Biochemist: The target is subunit F of the V-type ATP synthase from Desulfurococcales, possibly just one domain of it, and the binder is a nanobody.

Target sequence: MTAIKEEKVLVIGDPAICLIGAAAGSDFYIFRDNCEELLNYIRENIGIYGVYIVSRNVINKCKDISSELNKLDALIVIIDSPETLKKIKPKEYYEELMMKYVGMKINL

Starting nanobody: QVQLQESGGGLVQAGGSLRLSCAASERTLSFDIMGWFRQAPGREREFLAQIATGTGLAYYAESVKDRTTISRDNAKNTVYLEMNNLNADDTGIYFCAARHHDPTEIRPVFEYWGQGTQVTVSS

Where is the site?

Structural biologist: It spans target strand residues D27 to I30, helical residues E37, Y41 and R43 to N45, and loop residues R32 and I46 to Y49. Numbering runs sequentially along each chain, without an antibody scheme. All structures and binding effects here come from computation rather than measurement.

Biochemist: With the starting design as the template, what does A58K/Y59N/I106P do?

Structural biologist: It ranks far worse, with no reliable binding pose. In CDR2, A58 only grazes target I46, while Y59 rests against R43 and I46. In CDR3, I106 contacts target Y29, R32 and E37. Asparagine and proline may lose that packing, but their effects cannot be separated.

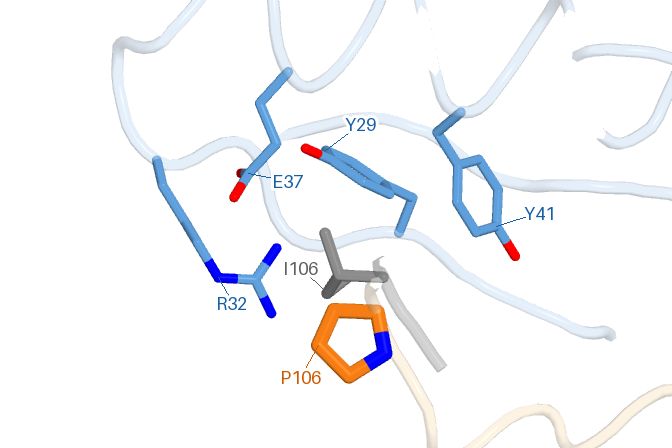
I106P, overlaid on the template's pose near target Y29, R32, E37 and Y41, with old side chains gray, new ones orange and target residues blue. Only one of the repeated predictions is pictured each time, with dashes for its possible hydrogen bonds; the text counts only contacts that most of the models share.

Biochemist: And A52W/L57T/R99F?

Structural biologist: This is predicted to be strongly deleterious, leaving the pose uncertain. A52 and L57 of CDR2 lie against target G47, where tryptophan may not fit. R99 in CDR3 hydrogen-bonds to target N45 and the E44 backbone, which phenylalanine's side chain cannot do.

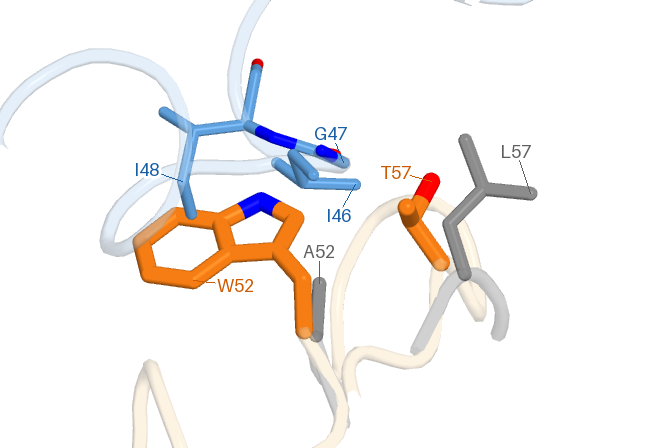
A52W/L57T on the template's pose, beside target I46, G47 and I48.

Biochemist: What about I106R alone?

Structural biologist: It ranks better and becomes the template. Arginine keeps isoleucine's packing against target Y29 and R32, adds hydrogen bonds to Y29 and the I30 backbone, and forms a salt bridge with E37. These gains apparently outweigh the nearby positive charge of R32 and two lost hydrogen bonds, from R99 to target N45 and from the P103 backbone to target Y41.

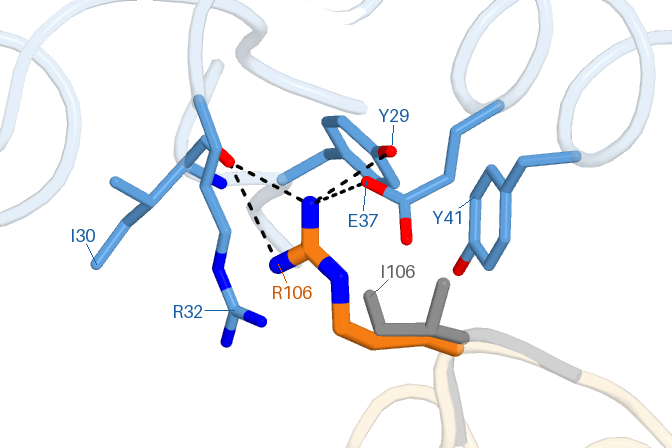
I106R among target Y29, I30, R32, E37 and Y41.

Biochemist: How does I33L/P103G/R106Q fare?

Structural biologist: It is predicted to destabilize the complex greatly, and no clear pose emerges. I33 in CDR1 touches target I48, and P103 in CDR3 touches D27. Leucine changes shape, glycine may loosen the loop, and glutamine cannot keep the salt bridge to E37. Any could contribute.

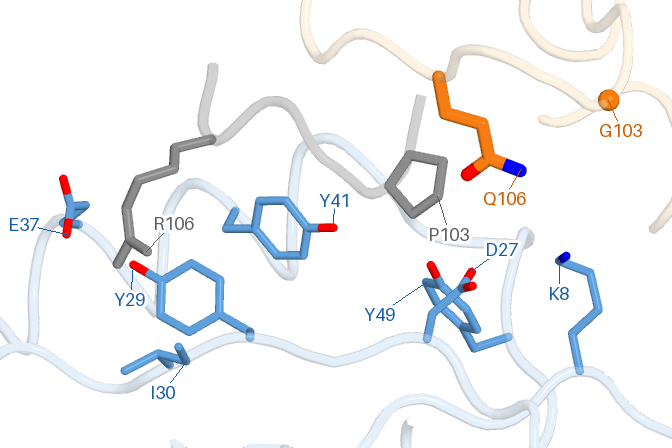
P103G/R106Q on the template's pose, with target residues including D27, Y29 and E37.

Biochemist: What happens with A58I/R99G/E105R?

Structural biologist: The variant ranks much worse and has no dependable pose. A58 and CDR3's E105 merely brush target I46 and Y41, respectively. Removing R99, still bonded to the E44 backbone, is a plausible cause, though not isolated here.

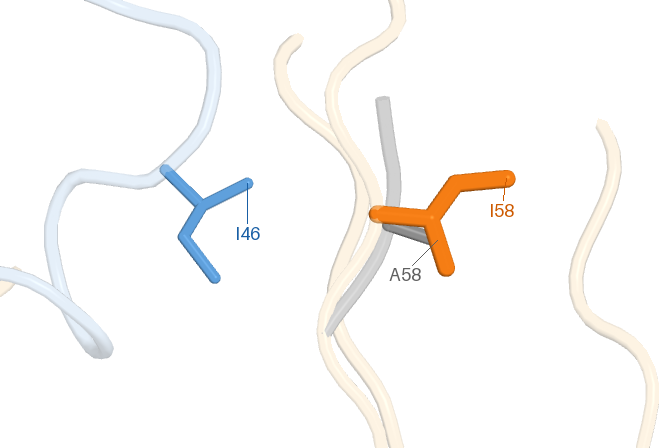
A58I on the template's pose, next to target I46.

Biochemist: And Y59R/H101Q/P108A?

Structural biologist: A large destabilization is predicted, with the pose unresolved. H101 in CDR3 hydrogen-bonds to target N45 and Y49 and packs against both and I48, a fit glutamine may not reproduce. P108, in the same loop, rests on E44, and arginine at 59 would bring positive charge toward target R43.

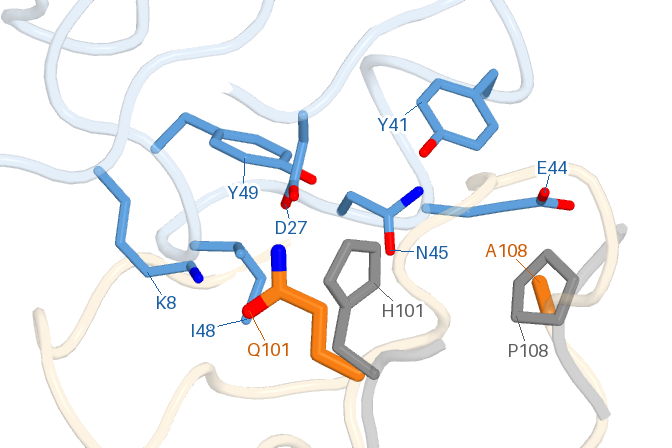
H101Q/P108A on the template's pose, with target residues including E44, N45, I48 and Y49.

Biochemist: What does R99T do by itself?

Structural biologist: It ranks far worse, without a credible pose. Threonine can hydrogen-bond, but is probably too short to reach the target's E44 backbone as arginine does. This single substitution suggests that losing R99 could also account for the earlier variants that replace it.

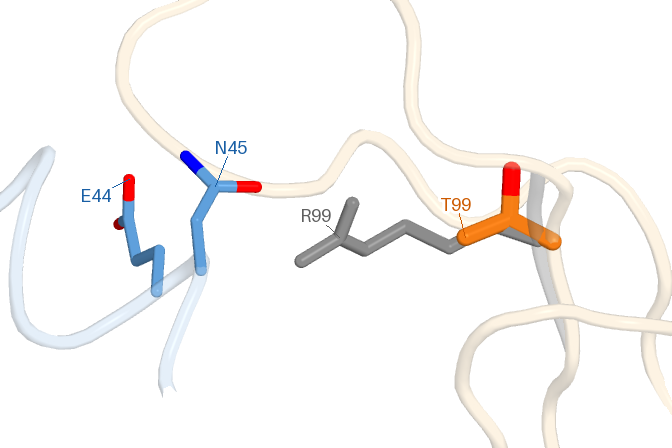
R99T on the template's pose, near target E44 and N45.

Biochemist: How about T28I/R106I?

Structural biologist: The pair is predicted to be highly deleterious, and its placement is uncertain. Binder T28, in CDR1, has no lasting target contact. Isoleucine at 106 gives up arginine's polar bonds, but the starting design docks with isoleucine there, so that may not be the whole explanation.

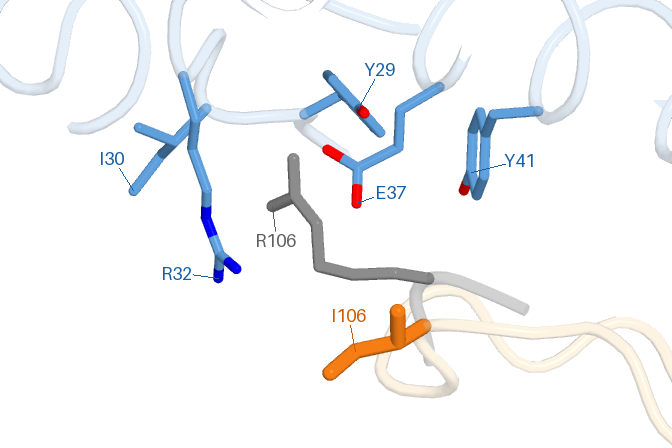
R106I on the template's pose, among target Y29, I30, R32, E37 and Y41.

Biochemist: And L29D, in the binder's CDR1?

Structural biologist: It ranks far worse, with no trustworthy pose. L29 makes no consistent contact with the target, so contacts do not explain this. Perhaps the leucine supports the loop's shape in a way charged aspartate cannot.

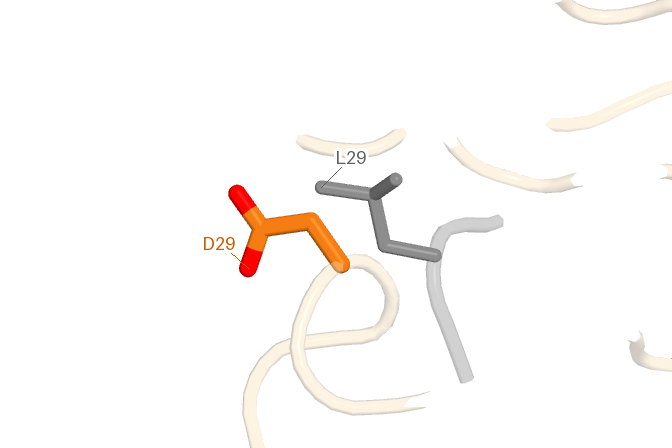
L29D, with no target residue close enough to draw.

Biochemist: What comes of D32E/R99L?

Structural biologist: The prediction is severe destabilization and no settled pose. Binder D32, in CDR1, sits against target I48, and glutamate lengthens it. Leucine at 99 cannot hydrogen-bond to the target's E44 backbone, which fits the other replacements there, though D32E may contribute.

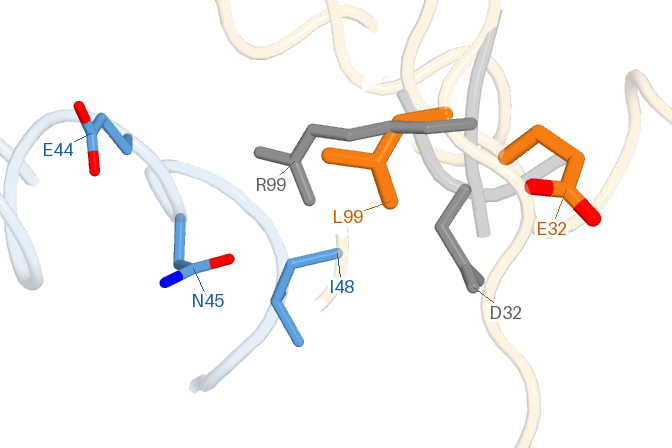
D32E/R99L on the template's pose, near target E44, N45 and I48.

Biochemist: What about E105I/R106I?

Structural biologist: This ranks much worse, and the binder cannot be placed reliably. E105 hardly reaches target Y41, whereas R106 bonds to Y29, I30 and E37. Losing those bonds is a likely factor, but the two isoleucines arrive together.

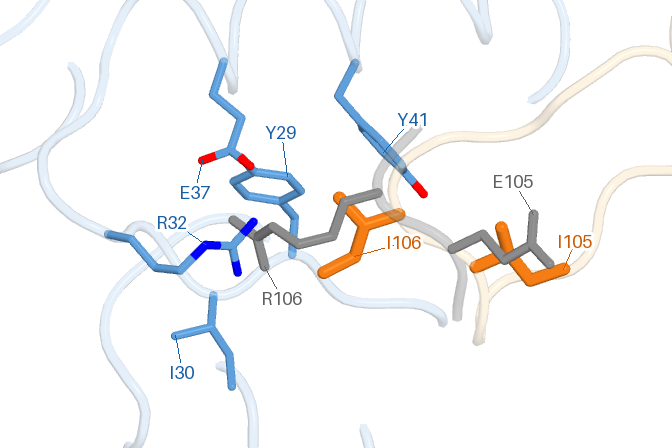
E105I/R106I beside target Y29, I30, R32, E37 and Y41.

Biochemist: How does P103A/E105K/V109T, all in CDR3, fare?

Structural biologist: It is predicted to be beneficial and becomes the template. Alanine keeps proline's contact with target D27, lysine still just skims Y41, and position 109 has no stable contact before or after. Elsewhere, R99 regains its hydrogen bond to target N45, while H101 stops packing against that residue. The loop may settle differently, but no single substitution can be credited.

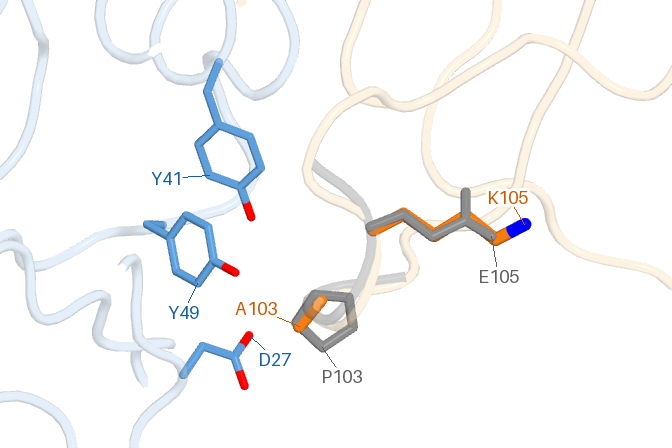
P103A/E105K near target D27, Y41 and Y49.

Biochemist: And D32P/A52G/T55D?

Structural biologist: It ranks far worse, with no convincing pose. Binder D32 now only grazes target I48, but proline could distort CDR1. In CDR2, A52 and T55 press against target G47, and T55 hydrogen-bonds to its backbone. Glycine removes a methyl group, and aspartate may be poorly suited to facing backbone carbonyls.

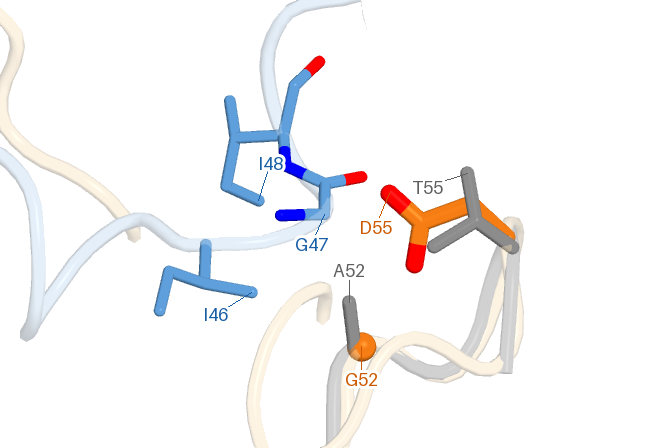
A52G/T55D on the template's pose, beside target I46, G47 and I48.

Biochemist: What does P108L do?

Structural biologist: It is predicted to be strongly deleterious on its own, leaving no well-defined pose. In this template, P108 nestles against target Y41 and E44. Leucine is also hydrophobic, so proline's compact shape or its restraint on the backbone probably matters.

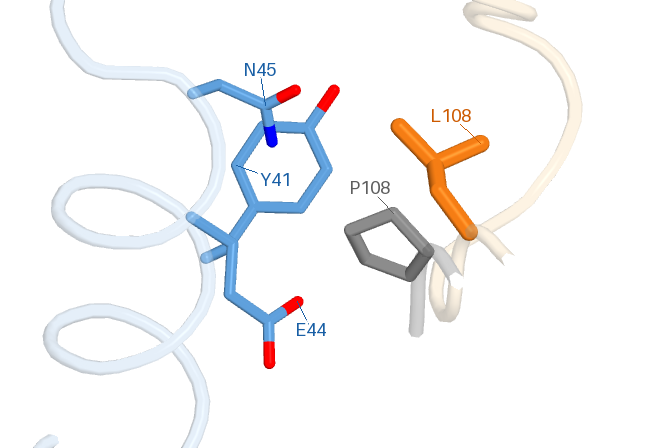
P108L near target Y41, E44 and N45.

Biochemist: How about L57A/H100R?

Structural biologist: The pair is predicted to stabilize the complex and becomes the template. Alanine at 57 contacts target I46 where leucine contacted G47, and T55 loses its packing on G47. Position 100, in CDR3, makes no sustained contact as either residue. A smaller side chain may seat CDR2 better, but the contacts do not reveal which substitution helps.

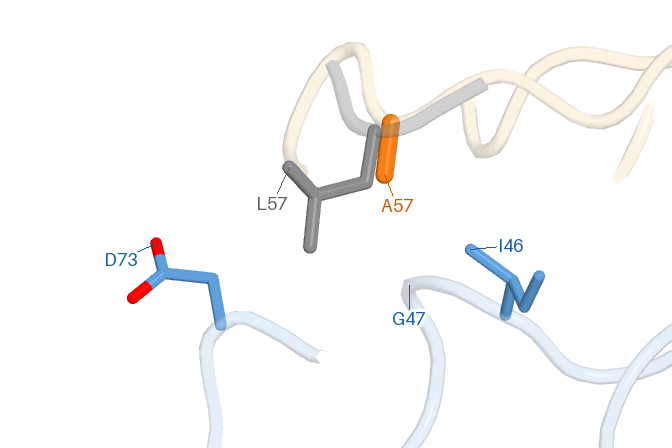
L57A near target I46, G47 and D73.

Biochemist: And R106F?

Structural biologist: It ranks far worse. Phenylalanine still packs against target Y29 and R32, but the hydrogen bonds to Y29 and I30 and the salt bridge to E37 disappear. Packing alone apparently cannot replace them, even with the like-charge pairing with R32 gone.

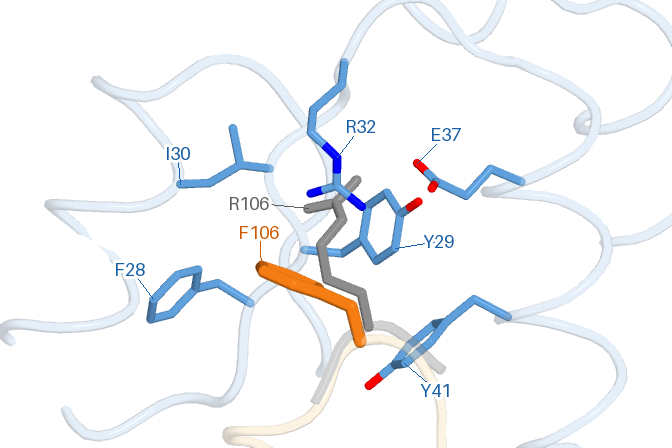
R106F among target F28, Y29, I30, R32, E37 and Y41.

Biochemist: Which design is best overall?

Structural biologist: The one carrying L57A/H100R/P103A/E105K/I106R/V109T. It ranks far better than the start, though its predicted interface is only moderately confident.

Final nanobody: QVQLQESGGGLVQAGGSLRLSCAASERTLSFDIMGWFRQAPGREREFLAQIATGTGAAYYAESVKDRTTISRDNAKNTVYLEMNNLNADDTGIYFCAARRHDATKRRPTFEYWGQGTQVTVSS

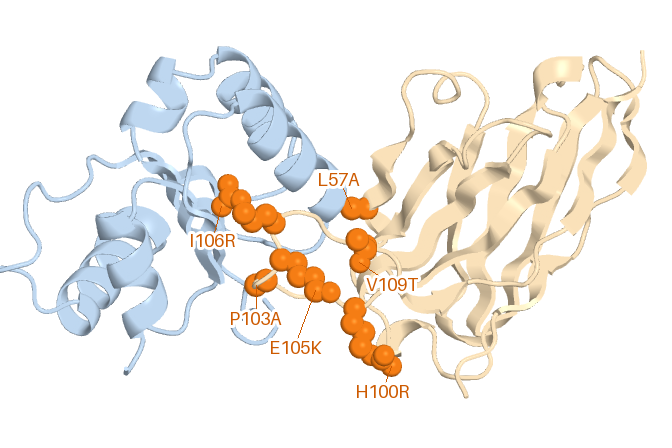
The final complex, with the target pale blue, the binder pale orange and side chains that differ from the start as orange spheres.

Biochemist: What does this target want from a binder?

Structural biologist: The predictions favor long, hydrogen-bonding side chains at two CDR3 positions: R106, reaching target Y29, I30 and E37, and R99, reaching E44 and N45. They also favor compact P108 against target Y41 and E44. Single substitutions support all three.

Less firmly, they favor H101 against target N45, I48 and Y49, and alanine at 103 against D27. Along target R43 to I48, the model places small A52 and A57, backbone-bonding Q50 and T55, and the packing side chains of I33 and Y59, none varied individually.

They argue against replacing either arginine with a short or hydrophobic residue, putting leucine at 108, or introducing aspartate at binder position 29, even though it has no steady contact with the target.